A binder for this site has to satisfy two kinds of surface at once: helices that offer greasy side chains, and acidic and tyrosine-bearing patches beside them that call for polar partners. The target is a bacteriocin from Eubacteriales; the binder is an antibody Fv, with a heavy chain (VH) and a light chain (VL). Structures here are modelled, and every effect on binding is a computed interface score, not a laboratory result.

Target sequence: MNGMEKMTKKEMEMVTGGKCNSDYGYFFCCPANADDMVATIKNLMNSGQKDKASRYIQFCYEVCGY
Starting Fv: VH: QVQLVESGGGLVKPGGSLRLSCAASGFTLSDVSTSWVRQAPGKGLEWVGRIRSKAFGGTTDYAAPVKGRFTFSRDDSKNTLYLQMSSLKTEDTALYYCTTHIIISGDRTTLSKYWGQGTLVTVSS VL: DIQMTQSPSSLSASVGDRVTITCRASQSIGSSLNWYQQKPGKAPKFLIYAARYLAGGVPSRFRGSGSGTDFTLTISSLQPEDFATYYCQQTKSVPYTFGQGTKVEIK

Predicted structure:
């Protein structure tokens, strides 16, 4: 099994301590808290990654309960 | 510009049916989670249910008072969400809003949540 | 289901006053709480998400705070346009319940 490319969803959840999936066009894991969620959104928006930020927002609401 | 427009409300007798529409413009409705929220005259806001984005299979959740009587569906080609109501009761009388979960506002970097203007459903004998 | 209890149900205040509205969840919701403002005859307006973050275009006199079960919306200096009913809503788990609302009347 090769590094990060080969890790399963469950293995990534164990490493990150949260739920993860790729259903939103990117590999996302749930933030630990709302402050981390907002920081991630702002970082993505500030780096010009608006599509990724939009998908992360929906992932947080639909999967993580935010 | 993001806009949600509800329609299909009206007067119906108890036991009747109505279909509400929520037409979206300025964003792709199937990319986001959308909720219905209702407000009885002179009363507070009540969450009715939601439909998840296409990415999460478009699954639905309903509030207990409407479960089994209300059904959401989405027509992606029309960018429109539907609320099919059946077995209507007088306590279903309300202004019905559709609303997004949080989204990025068009080309802006702000976070917003959009509401339509509402469509009135009156259930009376 | 998570119940949301707001207090007070209504209040009267003068322009310039500090206004505080509380919202209590029946179980922990972390920071998964939104605040809304609704003026008579209008759709609700989104004010605050994730307990403390201002939505786009919301004046800085609005502040949200709290986590877990106890949350506060504060208006630091009440303005005439702040006459409205305010709702909290938990977004931790379905059904995404609202508080019953707090009507703010300006003297």
């Amino acid at each position: 099994m090769n590094g990060m490319e080969k890790m399963t969803k469950k293995e990534m959840e164990m490493v990150t301590g949260g739920k993860c999936n790729s259903d939103y066009g990117y590999f996302f894991c749930c933030p630990a808290n709302a402050d981390d969620m907002v920081a991630t959104i702002k970082n993505l928006m500030n780096s010009g990654q608006k599509d990724k930020a939009s998908r992360y927002i929906q992932f947080c609401y639909e999967v993580c309960g935010y | 510009q993001v806009q949600l427009v509800e329609s299909g409300g009206g007067l119906v007798k108890p036991g009747g049916s109505l279909r509400l529409s929520c037409a979206a413009s300025g964003f792709t409705l199937s990319d986001v989670s959308t909720s219905w929220v209702r407000q009885a005259p002179g009363k507070g806001l009540e969450w009715v249910g939601r439909i998840r984005s296409k990415a999460f299979g478009g699954t639905t959740d309903y509030a207990a008072p409407v479960k089994g009587r209300f059904t959401f569906s989405r027509d992606d080609s029309k960018n429109t969400l539907y609320l099919q109501m059946s077995s209507l009761k007088t306590e279903d009388t309300a202004l019905y809003y559709c609303t997004t979960h949080i989204i990025i506002s068009g080309d802006r970097t702000t976070l917003s949540k959009y509401w339509g203007q509402g469509t009135l459903v009156t259930v009376s004998s | 289901d998570i119940q949301m209890t707001q207090s007070p149900s209504s209040l009267s205040a003068s322009v310039g006053d500090r206004v505080t509205i509380t919202c209590r969840a029946s179980q922990s919701i972390g920071s998964s709480l939104n605040w809304y403002q609704q003026k008579p005859g209008k759709a609700p307006k989104f004010l605050i998400y994730a307990a403390r973050y201002l939505a786009g275009g919301v004046p800085s006199r609005f502040r949200g705070s709290g986590s877990g079960t106890d949350f506060t919306l504060t208006i630091s200096s009440l303005q005439p346009e702040d006459f409205a009913t305010y709702y909290c809503q938990q977004t931790k788990s379905v059904p995404y319940t609202f508080g019953q609302g707090t009507k703010v009347e300006i003297k």

Numbering runs sequentially along each chain, not by an antibody scheme. In the starting model, VH Ile104 and Leu111 cover the target's greasy patch around Ile41, Met45 and Ile57. VH Ser33, Arg52 and Ser53 meet the target's Glu62, and VL Arg52 pairs with its Asp35. Each step below is judged against the incumbent, the best design so far.

Q: Step 1 makes two swaps in CDR-H3, VH I102L and VH K113Q. What happens to predicted binding?

A: Predicted affinity increases, and both swaps are carried forward. Leu102 still packs against the target's Ile57 and Tyr61, as Ile102 did, but the backbone hydrogen bond to Gln58 is gone. Residue 113 has no steady target contact before or after. The contacts show no clear source for the gain; they suggest only that one greasy side chain can stand in for another here.

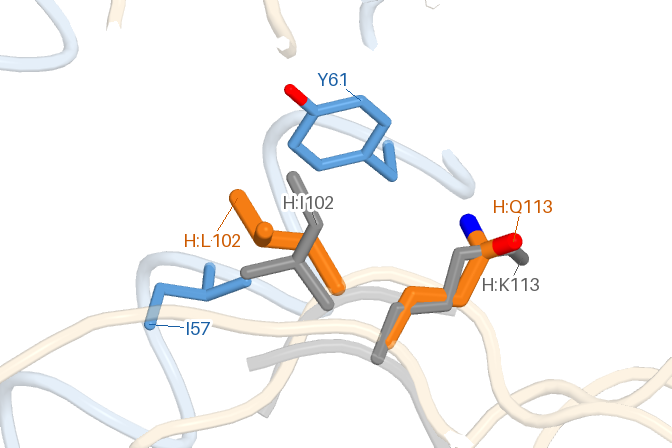
VH I102L and K113Q near the target's Ile57 and Tyr61, with the old side chains gray, the new ones orange and the target blue. These views use one predicted model apiece and draw its polar contacts as dashes; the text counts only contacts that most of the models share.

Q: Step 2 pairs VH K54T in CDR-H2 with VL S31V in CDR-L1. How does the pair fare?

A: It brings a large predicted loss, so the incumbent stays. VH Lys54 gives up a faint contact with the target's Tyr24, while VL Val31 leaves the edge of Ala34 to pack on Tyr66. Nearby, VH Arg50 and Arg52 gain salt bridges to Glu62, but VH Ser53 loses both its hydrogen bonds to that residue. Those lost bonds may contribute, though the contacts don't settle it.

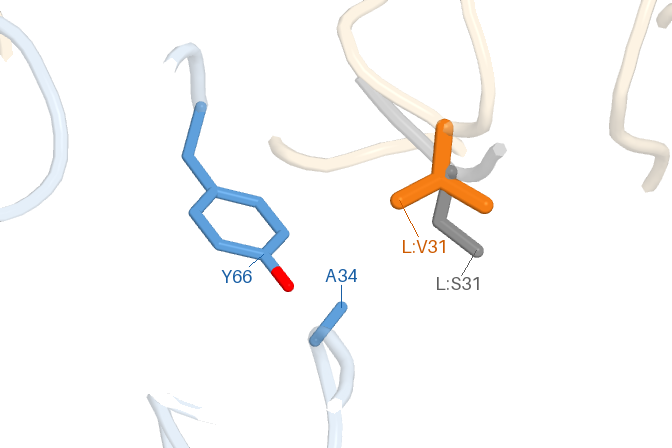
VL S31V beside the target's Ala34 and Tyr66.

Q: Step 3 tries VH V32L in CDR-H1 and VH I104D in CDR-H3. Is the change predicted to help?

A: No, it is predicted to be strongly deleterious, and the incumbent is kept. The model no longer places the complex reliably. Ile104 had been packed among the target's Met45, Ala53, Ser54 and Ile57, and Val32 against Gln58. A likely reason is that Asp104 puts a charge into a greasy pocket, although V32L changed at the same time.

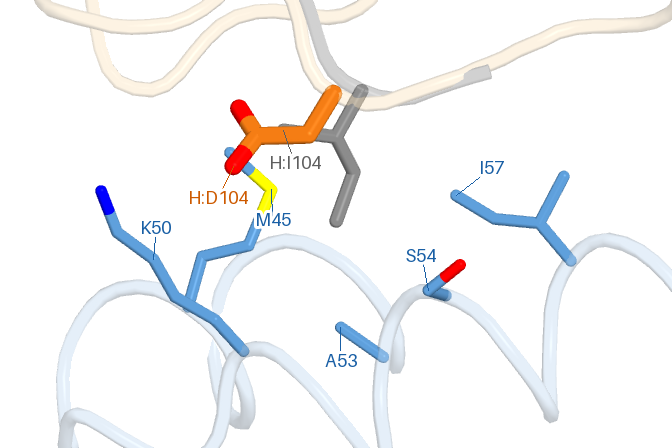
VH I104D and the target's Met45, Lys50, Ala53, Ser54 and Ile57.

Q: Step 4 combines VH R52D in CDR-H2 with VL S32G in CDR-L1. What is the predicted effect?

A: A large loss; neither swap is kept, and the docked arrangement becomes unreliable. VH Arg52 had lain against the target's Glu62, where an aspartate would probably set negative charge against negative charge. VL Ser32 had packed on Tyr66 and hydrogen-bonded to the backbone of Gly65, and glycine has no side chain to do either. The two effects can't be separated.

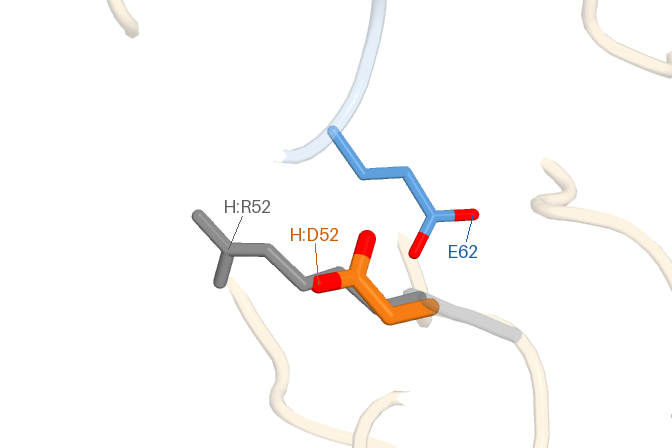
VH R52D laid onto the earlier design's pose, near the target's Glu62.

Q: Step 5 makes VH D31A and VH S33N, both in CDR-H1. Does predicted affinity move?

A: It decreases sharply, and the incumbent stands. Asp31 had only grazed the target's Gln58, whereas Ser33 had made a backbone hydrogen bond to Gln58 and packed on Glu62. With the swaps, the model finds no dependable pose. Asparagine is polar like serine but bulkier, so crowding is a possible cause.

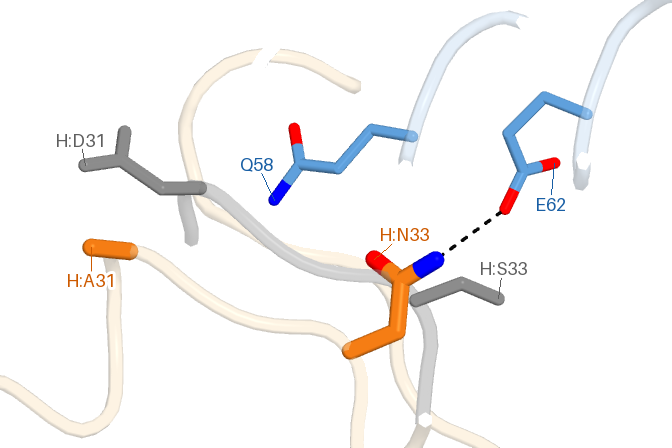
VH S33N and D31A near the target's Gln58 and Glu62.

Q: Step 6 swaps VH F56I in CDR-H2 and VL R52E in CDR-L2. Better or worse?

A: Much worse, by prediction, so both are dropped. VH Phe56 had packed against the target's Gln58, Phe59, Glu62 and Val63, and isoleucine is smaller and not aromatic. VL Arg52 had held a salt bridge with Asp35; glutamate reverses that charge and would be expected to repel it. The pose is lost, and either swap could be responsible.

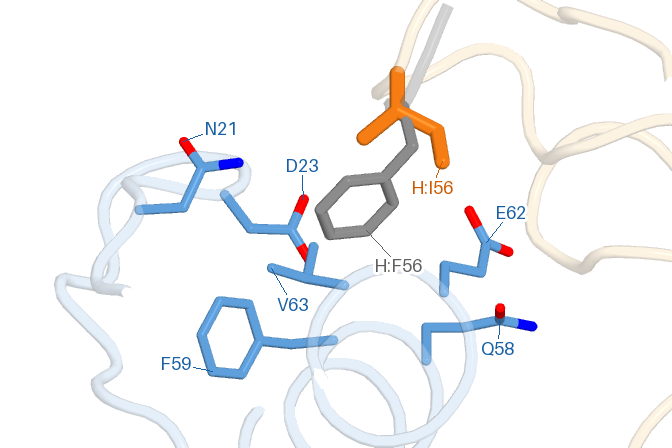
VH F56I laid onto the earlier design's pose, with the target's Asn21, Asp23, Gln58, Phe59, Glu62 and Val63.

Q: Step 7 changes two light-chain residues, VL S32T in CDR-L1 and VL Y96L in CDR-L3. What does the model say?

A: The pair is predicted to be beneficial and becomes part of the incumbent. Thr32 keeps its packing on the target's Tyr66 but loses the hydrogen bond to the backbone of Gly65. Residue 96 only brushes Tyr61 in either form. Elsewhere, VH Ser33 gains a hydrogen bond to Glu62 and VH Arg50 one to Tyr61. These new polar contacts may account for the gain.

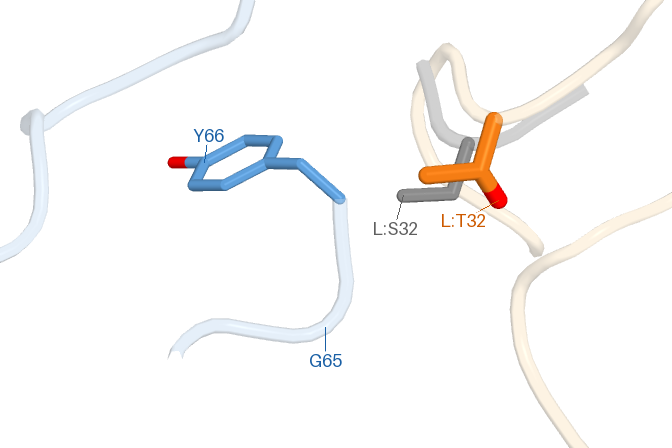
VL S32T beside the target's Gly65 and Tyr66.

Q: Step 8 tests VH H101E in CDR-H3 with VL Y49F in the framework. What follows?

A: A large predicted loss follows, and the incumbent is unchanged. VH His101 had packed on the target's Tyr61, next in sequence to the acidic Glu62, so an added negative charge may be unwelcome. VL Tyr49 had lightly touched Val38 and Lys42, and phenylalanine removes only its hydroxyl. With no reliable pose, the blame can't be assigned.

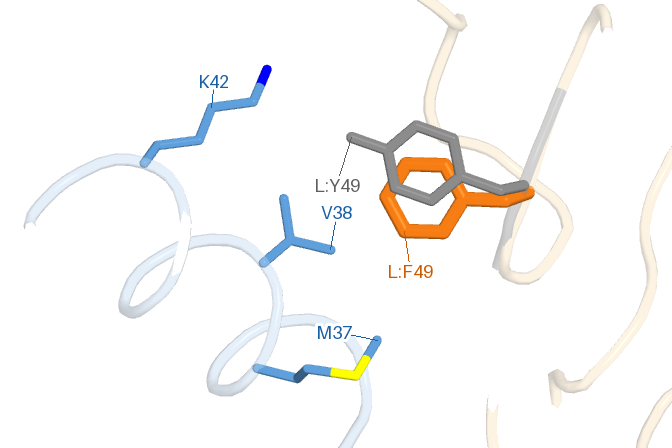
VL Y49F laid onto the earlier design's pose, near the target's Met37, Val38 and Lys42.

Q: Step 9 makes three swaps, VH R50H and VH S53I in CDR-H2 and VH H101G in CDR-H3. Where does prediction land?

A: The set is predicted to be neutral, and the incumbent is retained. His50 loses the hydrogen bond to the target's Tyr61, and Gly101 barely reaches that residue. Ile53 gives up its side-chain hydrogen bond to Glu62 but keeps the backbone one, and adds packing on Tyr24, Gln58 and Glu62. New packing may offset lost polar contacts.

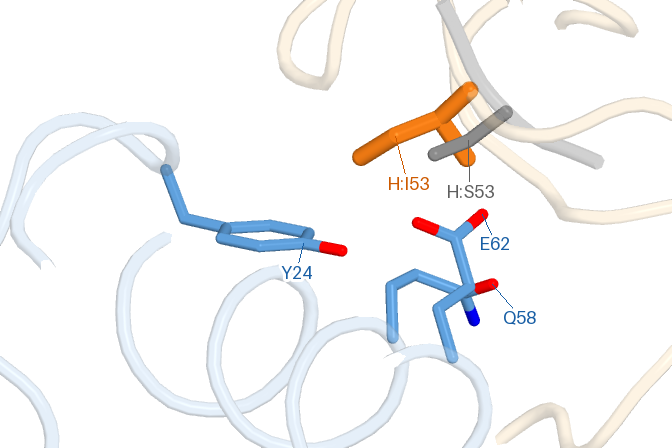
VH S53I near the target's Tyr24, Gln58 and Glu62.

Q: Step 10 brings VH S33E in CDR-H1 and VL L96Y in CDR-L3. Does the design gain or lose?

A: It loses heavily in predicted affinity, and neither swap survives. VH Glu33 keeps the backbone hydrogen bond to the target's Gln58, but now sits close to Glu62, where Ser33 had hydrogen-bonded. Repulsion between the two acids is the likeliest reason. VH Arg50 also loses its hydrogen bond to Tyr61, while VL residue 96 gives up only a faint touch there.

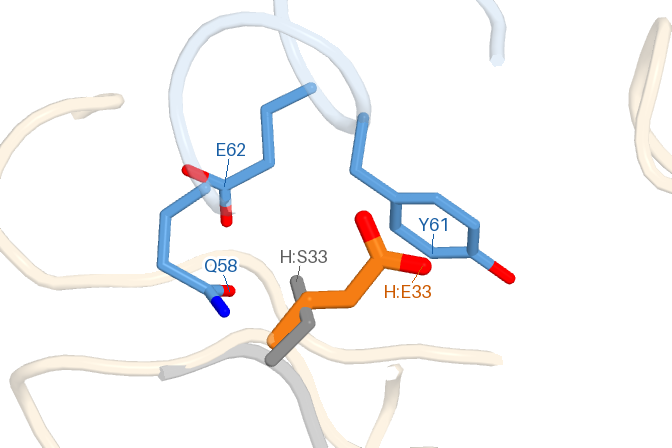
VH S33E with the target's Gln58, Tyr61 and Glu62.

Q: Step 11 swaps VH S53L in CDR-H2 and VH S105N in CDR-H3. How is it predicted to bind?

A: Far more weakly, so the incumbent remains. Leu53 packs on the target's Tyr24, Gln58 and Glu62, much as Ile53 did in step 9, but here both hydrogen bonds to Glu62 disappear, including the backbone one. That difference may matter. Residue 105 has no steady contact either way, and VH Arg50 again loses its bond to Tyr61.

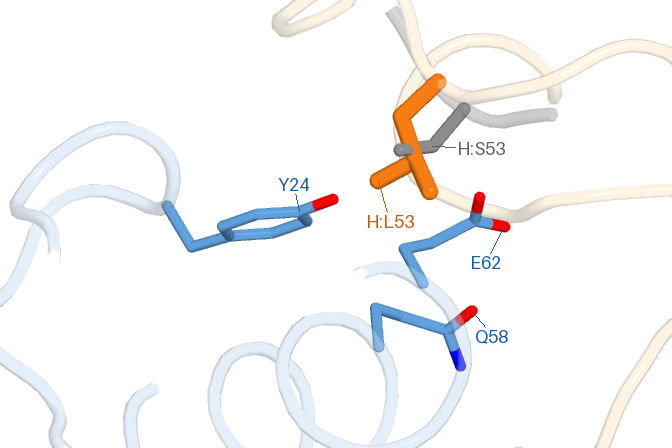
VH S53L near the target's Tyr24, Gln58 and Glu62.

Q: Step 12 tries VH R50A in CDR-H2 and VH S105V in CDR-H3. What is the outcome?

A: A plain predicted loss, and the incumbent holds. Ala50 can't make the hydrogen bond that Arg50 gave the target's Tyr61, which may explain the drop. Yet R50H lost the same bond within a neutral set, so its value is uncertain. Residue 105 touches nothing steadily, before or after.

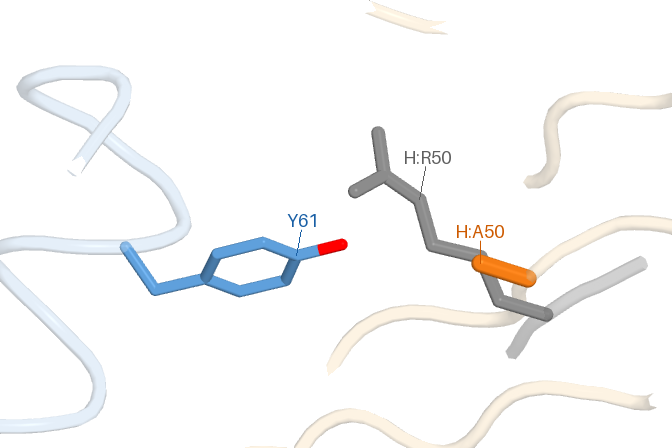
VH R50A beside the target's Tyr61.

Q: Step 13 introduces VH S33P in CDR-H1, VH G106P in CDR-H3 and VL L96I in CDR-L3. With what effect?

A: Predicted affinity decreases greatly, and all three are discarded. Pro33 still packs on the target's Gln58, Tyr61 and Glu62, but the hydrogen bonds to Gln58 and Glu62 are gone. Proline's side chain cannot hydrogen-bond, which fits part of that loss. Residues 106 and 96 lack steady contacts, though a second proline could also disturb its loop.

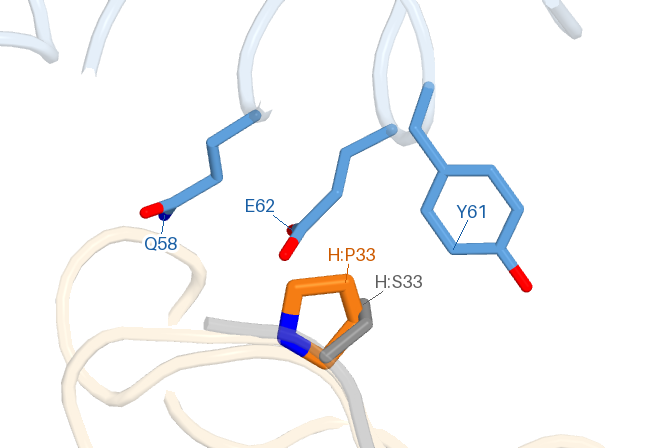
VH S33P with the target's Gln58, Tyr61 and Glu62.

Q: Step 14 alters two greasy CDR-H3 residues, VH I104A and VH L111R. What does this do?

A: It is predicted to be severely deleterious, and the incumbent is kept. Ile104 had packed on the target's Met45, Ala53, Ser54 and Ile57, and Leu111 on Ile41 and Met45. Alanine fills less space, and arginine brings charge to a greasy surface. The pose is no longer trustworthy, and the swaps were not tested apart.

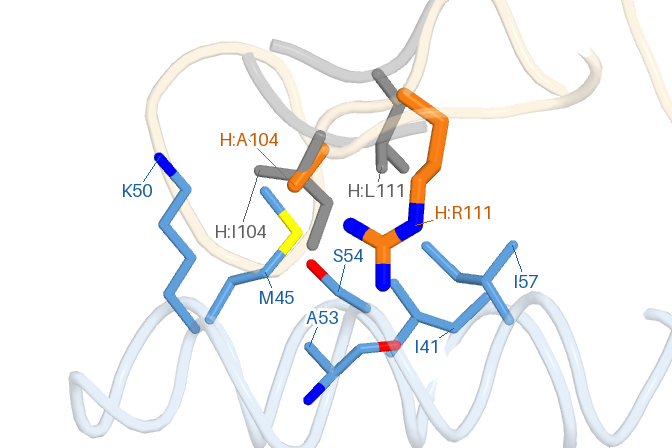
VH I104A and L111R laid onto the earlier design's pose, with the target's Ile41, Met45, Lys50, Ala53, Ser54 and Ile57.

Q: Step 15 combines VH R52L in CDR-H2, VL S31T in CDR-L1 and VL A50L in CDR-L2. Is the trio kept?

A: Yes, a predicted gain makes it the new incumbent. VL Leu50 now packs fully on the target's Ala34 and Met37, which Ala50 had only skimmed; this added greasy contact is the clearest candidate for the gain. VH Leu52 still packs on Glu62, and VL Thr31 stays at the edge of Ala34. The individual shares are unknown.

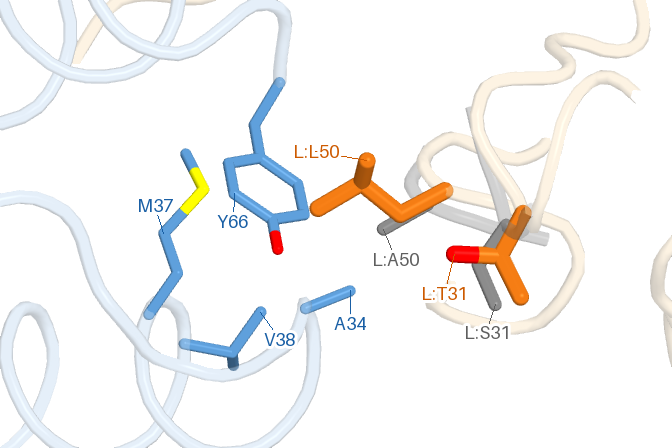
VL A50L and S31T near the target's Ala34, Met37, Val38 and Tyr66.

The design from step 15 is the overall best, with a large predicted gain over the start.

Final Fv: VH: QVQLVESGGGLVKPGGSLRLSCAASGFTLSDVSTSWVRQAPGKGLEWVGRILSKAFGGTTDYAAPVKGRFTFSRDDSKNTLYLQMSSLKTEDTALYYCTTHLIISGDRTTLSQYWGQGTLVTVSS VL: DIQMTQSPSSLSASVGDRVTITCRASQSIGTTLNWYQQKPGKAPKFLIYLARYLAGGVPSRFRGSGSGTDFTLTISSLQPEDFATYYCQQTKSVPLTFGQGTKVEIK

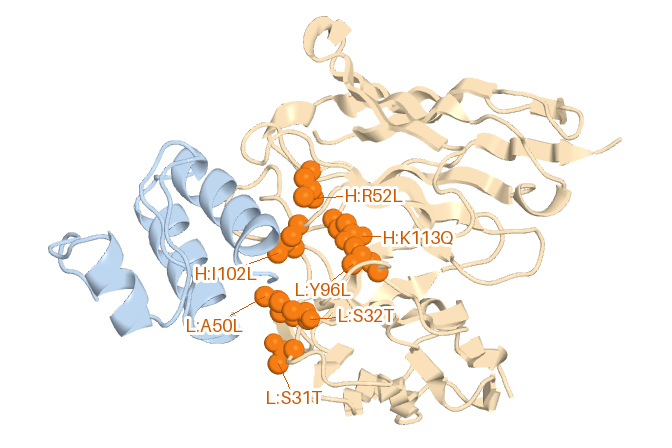
The whole final complex, target pale blue and binder pale orange, with side chains that differ from the start as orange spheres.

What does this target want from a binder? The predictions favor greasy side chains at VH 102, 104 and 111, facing Ile41, Met45 and Ile57; charge at 104 or 111, or a smaller residue at 104, appears only in losing steps. They favor keeping VH Ser33, since asparagine, glutamate and proline all came with large losses. Around the target's Glu62, added acids look risky, while VH 52 seems to accept leucine. At VH 53, the backbone hydrogen bond to Glu62 appears worth preserving: isoleucine kept it in a neutral set, and leucine lost it in a poor one. VH Phe56 is best left aromatic, and VL Arg52 positive opposite Asp35, though those two were only changed together. On the light chain, threonine at 32 and leucine at 50 sit in winning sets, meeting Tyr66 and the Ala34–Met37 patch. Because every step mixed swaps, these are leanings, not proofs.